Designing a nanobody against a Streptomyces DUF4404 protein

A helical surface that mixes hydrophobic, polar and acidic groups poses a problem of fit: a binder must cover the greasy patches without leaving the polar groups beside them buried and unpaired. The site here is such a surface, on a DUF4404 family protein from an unclassified Streptomyces.

The target sequence, possibly one domain of the protein: MPTHELRTSLTTLREQAADPSLSPGERAHLADLVTRLEAAAAREDHSAEDHSAEGGLLEGLNQSLARFEINHPRIGATLNSIAHSLTSMGV

The starting nanobody (VHH): QVQLVESGGGLVQAGGSLRLSCAASGNIYNIESVGWYRQTPGSQRELVATIEGKNGGFAGNTNYVDSVKGRFTISGDNAKNTVYLQMSSLKPEDTAVYYCNLHQKVSRKGLILRYWGQGTQVTVSS

Folding the sequences together gives this model.
């Protein structure tokens, strides 16, 4: 189920965001992204309240995909799984 | 999802040639780019060459890092979902693990997925 896969990936990302090799800014950014994605996932249907915030959330996800692709490939892979799950859910 | 498998690495003497292959499988569509990267121990992966997606295939513009221009050629075979790196005039400093990377646009909102292969070792002896 896409929602279950998304939640599993978000749990993994939260654990990865504690990596001491990350800067404090990188850790805070990933933690914030996880929190916002978890909130969006809990609503199941991406309510209208998130219309403009959804665009910012997807932009943030895309920026993180680019940011971590080379230097943190495990984080990049987890972000990829999250993005794939969101696409499967119609985002 | 997309899986990438590199092949064609090996041991070659300086001045020799190798052709690397990156076979893509799975749900392949909207390819933004395919690239070759290389990595030596203790260093970050560095870009070697890219080919942009065009008309659903590997047929767009190509770009190279300066150190390989004139020696390496990236190309694609759409029928085989495969991208190649033809390496000629190889030098010992080309020794590295070579990785294939594919960027796929999967959302009208610009979301781009990034896939990596397992890598293939190229060793150039003098």
């Amino acid at each position: 189920m896409p929602t279950h896969e998304l939640r599993t990936s978000l749990t993994t990302l939260r654990e990865q965001a504690a990596d001491p090799s990350l800067s404090p800014g990188e850790r805070a950014h990933l933690a914030d992204l996880v929190t916002r994605l978890e909130a969006a996932a809990a609503r199941e249907d991406h309510s209208a309240e998130d219309h403009s915030a959804e665009g910012g959330l997807l932009e943030g996800l895309n920026q993180s995909l680019a940011r971590f692709e080379i230097n943190h490939p495990r984080i990049g892979a987890t972000l990829n799984s999250i993005a794939h799950s969101l696409t499967s859910m119609g985002v | 999802q997309v899986q990438l498998v590199e092949s064609g690495g090996g041991l070659v003497q300086a001045g020799g040639s190798l052709r690397l292959s990156c076979a893509a499988s799975g749900n392949i569509y909207n390819i933004e780019s395919v690239g070759w990267y290389r990595q030596t121990p203790g260093s970050q992966r560095e870009l070697v060459a890219t080919i942009e997606g065009k008309n659903g295939g590997f047929a767009g513009n190509t770009n190279y890092v300066d150190s390989v221009k004139g020696r390496f050629t990236i190309s694609g075979d759409n029928a085989k979902n495969t991208v190649y790196l033809q390496m000629s005039s190889l030098k010992p400093e080309d020794t590295a693990v070579y990785y294939c990377n594919l960027h796929q646009k999967v959302s009208r909102k610009g979301l781009i997925l990034r896939y990596w292969g397992q890598g293939t070792q190229v060793t150039v002896s003098s």

All structures and outcomes here are computed predictions of the interface, with no experiment behind them. Numbering is sequential along each chain and follows no antibody scheme. Every residue numbered above 100 belongs to the binder.

The starting design works mainly through its CDR3 loop. K109 forms a salt bridge with target E54, the backbones of G110 and I112 hydrogen-bond to target N62, and L111 and L113 both touch target A83. N101, H103, R114 and W116 gather around target E69. Each trial mutates the incumbent, the best design so far, and is compared with it. Mutations come in threes, so none can be judged alone.

Trial 1, L111→F/I112→P/R114→L, ranks far worse than the start. The variant has no reliable modelled placement, so explanations rest on the old contacts. Leucine cannot reproduce the salt bridge from R114 to target E69, and proline, which lacks a backbone NH, may disrupt the pairing with target N62. The start remains the incumbent.

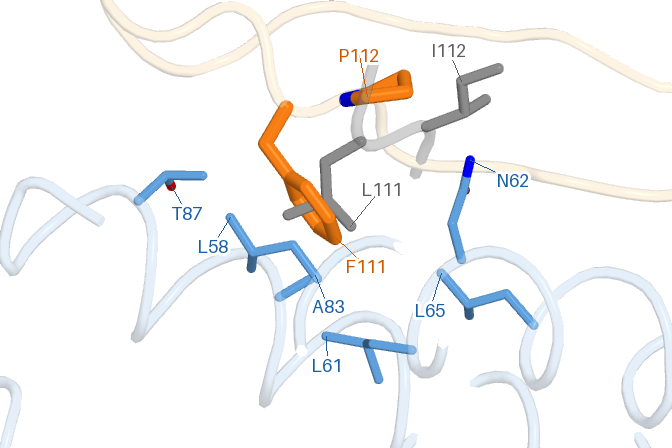
L111→F/I112→P, with old side chains gray, new ones orange, and target residues including L61, N62 and A83 blue. Only one of the repeated predictions is pictured each time, with dashes for its possible hydrogen bonds; the text goes by what most predictions agree on, which may be fewer bonds.

Trial 2 makes L111→V/L113→I/R114→S, and the modelled interface improves. V111 trades target L61 and N62 for L58, while I113 stays on target A83 and H84. S114 replaces the salt bridge to target E69 with a hydrogen bond and keeps the backbone bond to target N80, so a charge here seems dispensable. S107 and K109 now reach target V91, perhaps offsetting hydrogen bonds lost by binder Q44 and N101. This design becomes the incumbent.

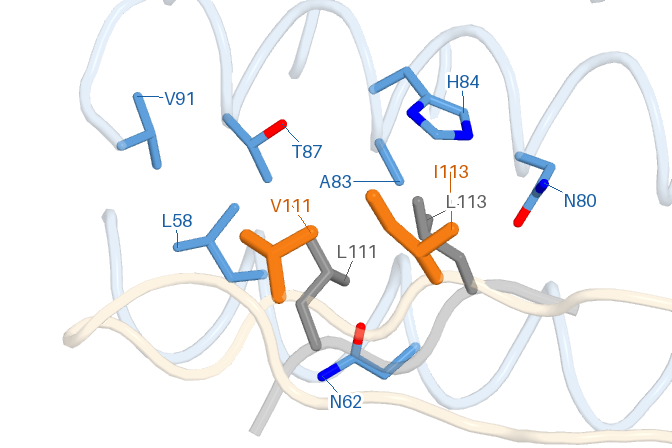
L111→V/L113→I beside target L58, A83 and H84.

In trial 3, V106→N/V111→I/I113→V brings a predicted gain. Where V106 only rested against target T87, N106 hydrogen-bonds to it and to the backbone of target V91. One carbon larger than valine, I111 adds target L86 and V91 to its contacts, and V113 still covers target A83 and H84. S107 loses its hydrogen bond, but R108 gains one to the backbone of target G90. Fuller hydrophobic packing and better polar pairing plausibly share the credit, and all three mutations pass into the incumbent.

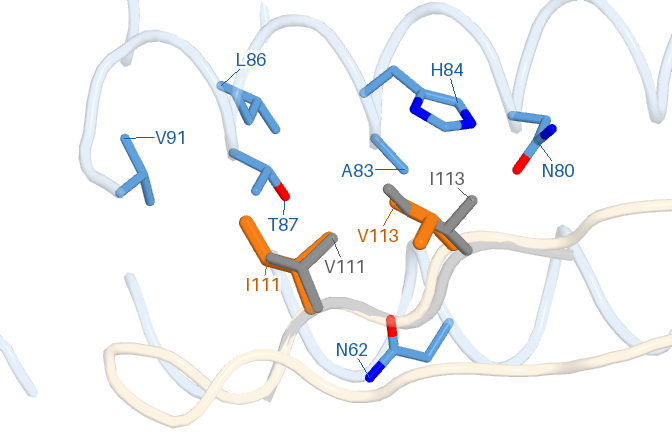
V111→I/I113→V beside target A83, H84, L86 and V91.

Trial 4, K109→T/V113→K/S114→T, is expected to hurt badly and is discarded. No dependable complex emerges. Threonine cannot replace the charge that K109 offers target E54, and lysine at 113 would bring a charge against the methyl group of target A83.

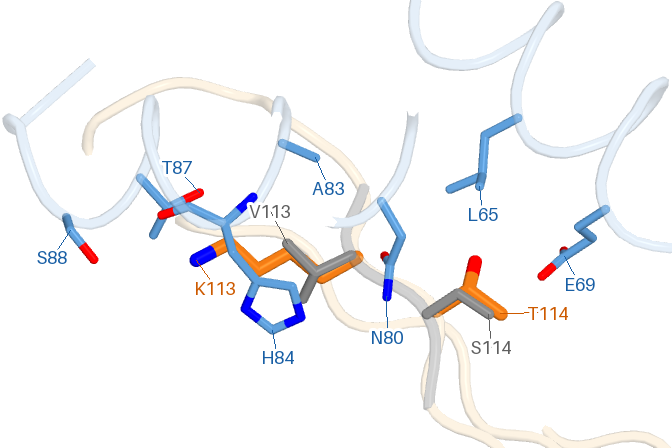
V113→K/S114→T laid onto the earlier design's pose, near target E69, A83 and H84.

With R108→E/G110→K/I111→F in trial 5, predicted binding is sharply reduced. E108 drops the hydrogen bond to target G90, K110 loses the backbone bond to target N62, and K109 parts from target E54. K110 now lies on target L58 and V91, apparently displacing K109. F111 keeps the hydrophobic partners of isoleucine and adds target T87, which does not rescue the design.

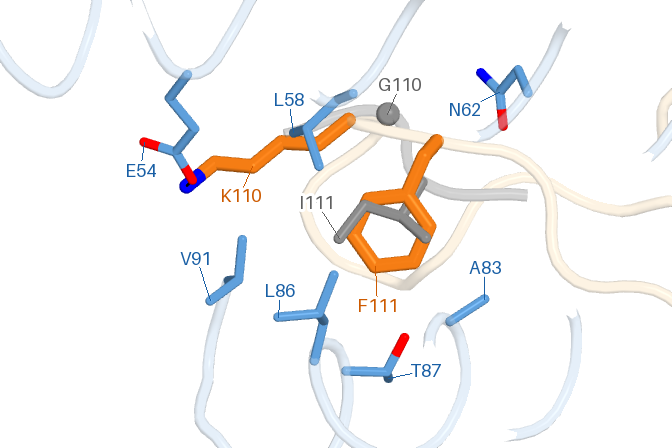
G110→K/I111→F beside target E54, L58, N62 and V91.

Trial 6, N106→S/I112→V/V113→F, ranks worse. The shorter S106 only grazes target T87 and makes neither hydrogen bond of asparagine. V112 adds target L65 and F113 adds target T87, but R108 and Y115 lose packing contacts. The new contacts, including some from binder R45, seem not to repay these losses, and the trial 3 design stays the incumbent.

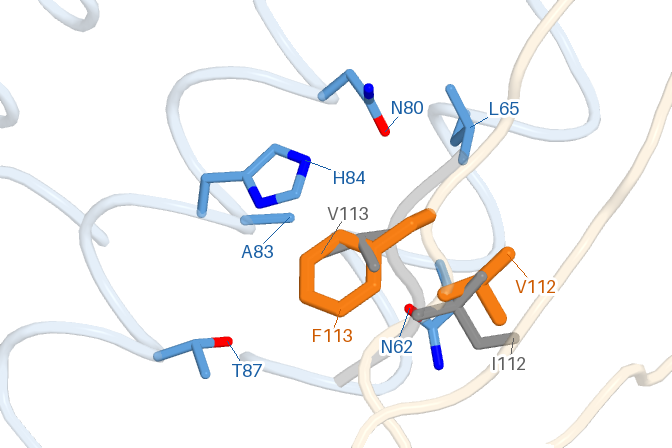
I112→V/V113→F beside target N62, L65, H84 and T87.

Trial 7 introduces N101→R/K109→V/Y115→V, for a large predicted loss. The binder's position is uncertain. N101 contributes little contact in the incumbent, whereas the two valines remove the charge facing target E54 and the ring lying against target H84, either of which could matter.

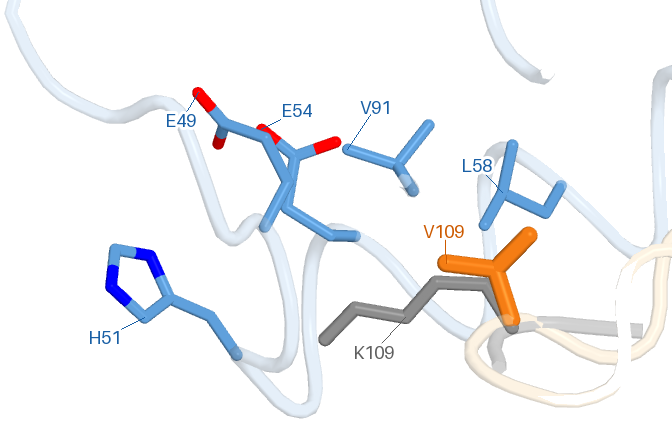
K109→V beside target E54, L58 and V91.

In trial 8, N101→R/G110→R/I112→V makes the modelled interface deteriorate severely. Arginine at 101 might seem suited to nearby target E69, yet no convincing bound arrangement results. Replacing the flexible G110 may disturb the backbone that meets target N62, though there are no new contacts to confirm this.

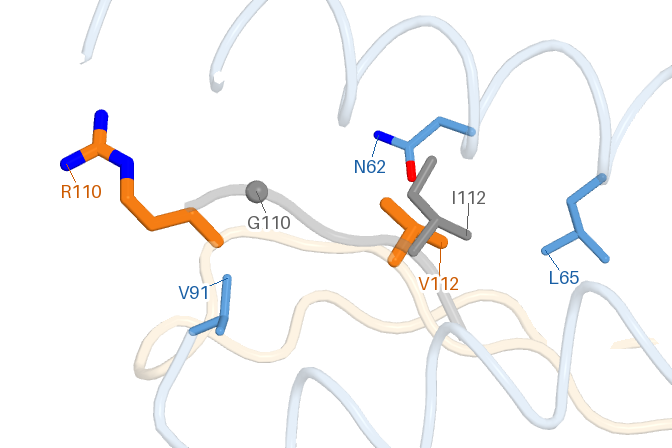
G110→R/I112→V laid onto the earlier design's pose, near target N62, L65 and V91.

Trial 9, K109→F/V113→N/S114→Y, ranks far below the incumbent and cannot be placed with confidence. Phenylalanine could in principle cover target L58 as the lysine chain does, but it offers target E54 no charge. Tyrosine may also fit poorly where S114 sits by target L65 and E69.

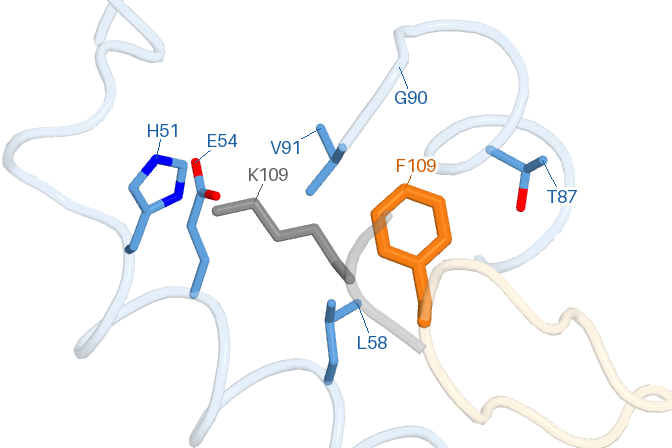
K109→F beside target H51, E54, L58 and V91.

For trial 10, G110→S/I111→Y/I112→V, the predicted loss is large. The bound geometry is unresolved. Tyrosine would push a bulky ring and a hydroxyl toward the hydrophobic target residues L58, L86 and V91, and serine may restrict the backbone at 110.

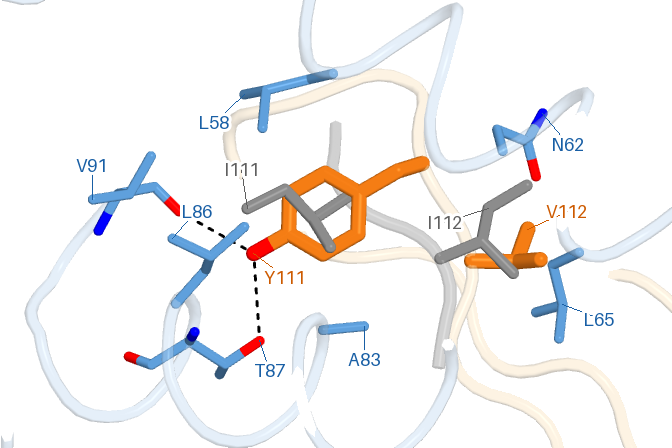
I111→Y/I112→V beside target L58, N62, L86 and V91.

Trial 11 tries H103→K/R108→L/V113→T, and predicted binding falls steeply. K103 turns a hydrogen bond with target E69 into a salt bridge, but L108 all but lets go of target G90 and V91. T113, similar to valine in shape but polar, keeps only target A83, and Y115 also leaves target H84. The added charge pair apparently cannot make up for these losses.

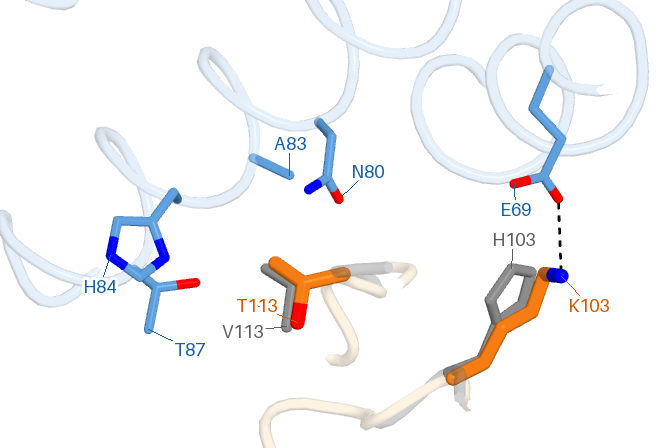
H103→K/V113→T beside target E69, A83 and H84.

Under N106→W/G110→Y/V113→N in trial 12, the modelled interface deteriorates greatly. W106 leans on target T87 without the hydrogen bonds of asparagine, and N113 gives up target A83 while bonding to target T87. Y110 retains the backbone bond to target N62, so that bond does not strictly need glycine, but neighbouring K109 loses its salt bridge.

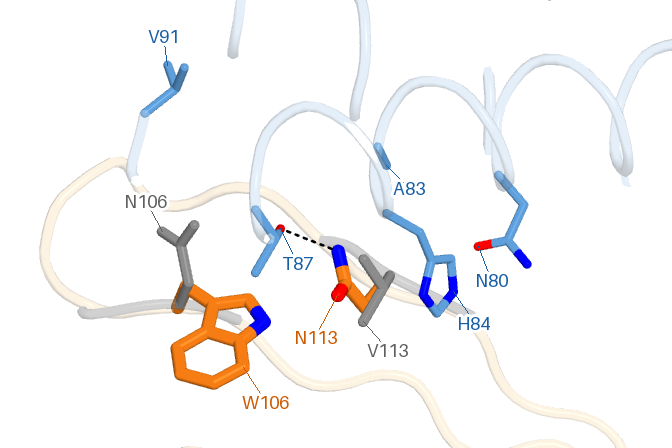
N106→W/V113→N beside target A83, H84 and T87.

Trial 13, I112→R/V113→L/S114→Y, is expected to hurt considerably. No trustworthy pose is found. All three side chains grow, along a stretch lying close to target N62, A83 and E69. Size alone is an incomplete explanation, since the start accommodates L113 and R114, but a rigid ring at 114 may be harder to fit.

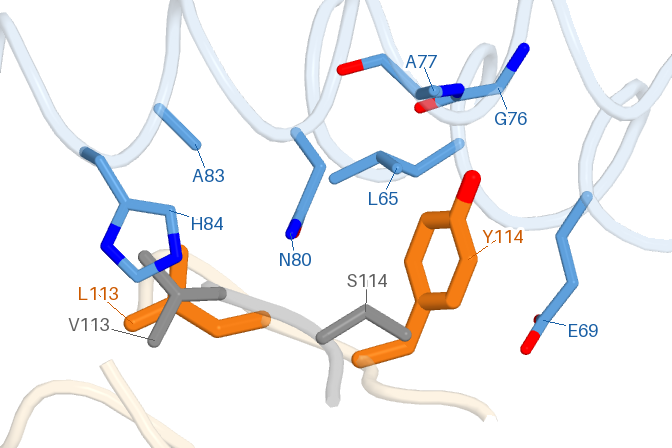
V113→L/S114→Y beside target L65, E69, N80 and A83.

Trial 14 makes N106→R/I111→L/Y115→T and ranks much worse. R106 touches target T87 without hydrogen bonding, T115 leaves target H84, and R108 loses its hold on target G90 and V91. L111, though an isomer of isoleucine, shifts from target L58 and V91 toward L61. Together these changes suggest a looser grip on the end of the target chain.

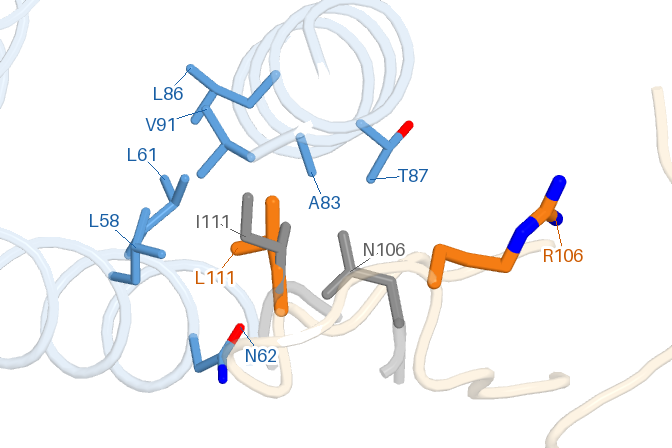
N106→R/I111→L beside target L58, L61, T87 and V91.

In trial 15, R108→E/I111→L/V113→G greatly reduces predicted binding. E108 finds no lasting partner, and L111 slips off target A83 and V91. Glycine at 113 has no side chain to cover target A83 and H84. N106 also loses its bond to target V91, so both packing and polar anchoring appear to suffer.

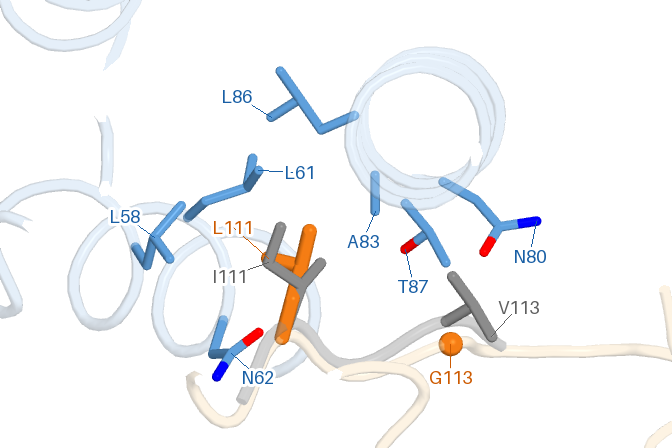
I111→L/V113→G beside target L58, L61, A83 and L86.

Trial 16, V113→I/S114→D/Y115→E, gives a heavy predicted loss, with no reliable placement. Isoleucine at 113 is tolerated in trial 2, so suspicion falls on the acids. D114 would face the like charge of target E69, and E115 removes the ring that meets target H84.

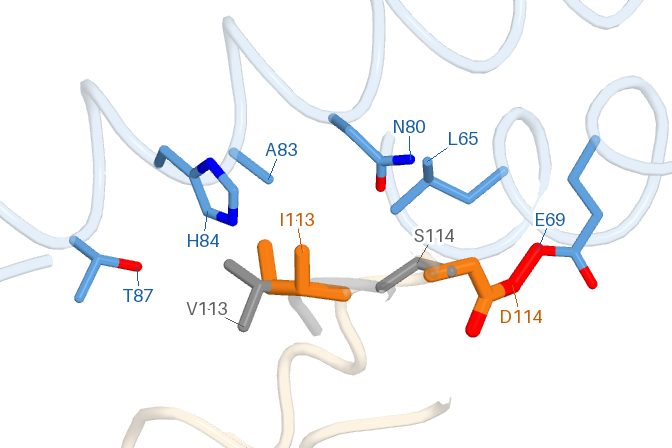
V113→I/S114→D beside target L65, E69 and H84.

The best design overall is that of trial 3, which differs from the start by V106→N/L111→I/L113→V/R114→S. It ranks better than the start, and its interface is predicted with confidence.

Its sequence: QVQLVESGGGLVQAGGSLRLSCAASGNIYNIESVGWYRQTPGSQRELVATIEGKNGGFAGNTNYVDSVKGRFTISGDNAKNTVYLQMSSLKPEDTAVYYCNLHQKNSRKGIIVSYWGQGTQVTVSS

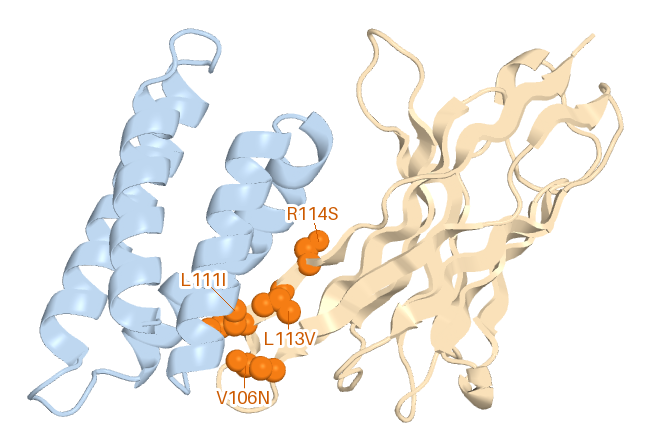
The whole final complex, with the target pale blue, the binder pale orange, and side chains that differ from the start as orange spheres.

Against this target, the predictions favor a CDR3 with compact, branched hydrophobic side chains at its centre: isoleucine at 111 against target L58, A83, L86 and V91, and valine at 113 against target A83 and H84. Around these they favor well-matched polar groups. N106 and R108 hold target T87, G90 and V91, K109 pairs with target E54, and the backbones of G110, I112 and S114 bond to target N62 and N80. Target E69 is served by hydrogen bonds from H103, S114 and W116, without a salt bridge. Y115 covers target H84, and binder Y37 and W116 cover target I70.

The cautions are inferred from grouped mutations. The predictions disfavor designs that replace N106, R108, K109, G110 or Y115, put an aromatic ring at 111, 113 or 114, make 113 polar or strip its side chain, or set an acid at 114 opposite target E69. They tend to reward small adjustments of shape that keep the loop's backbone bonds and its hold on the end of the target chain.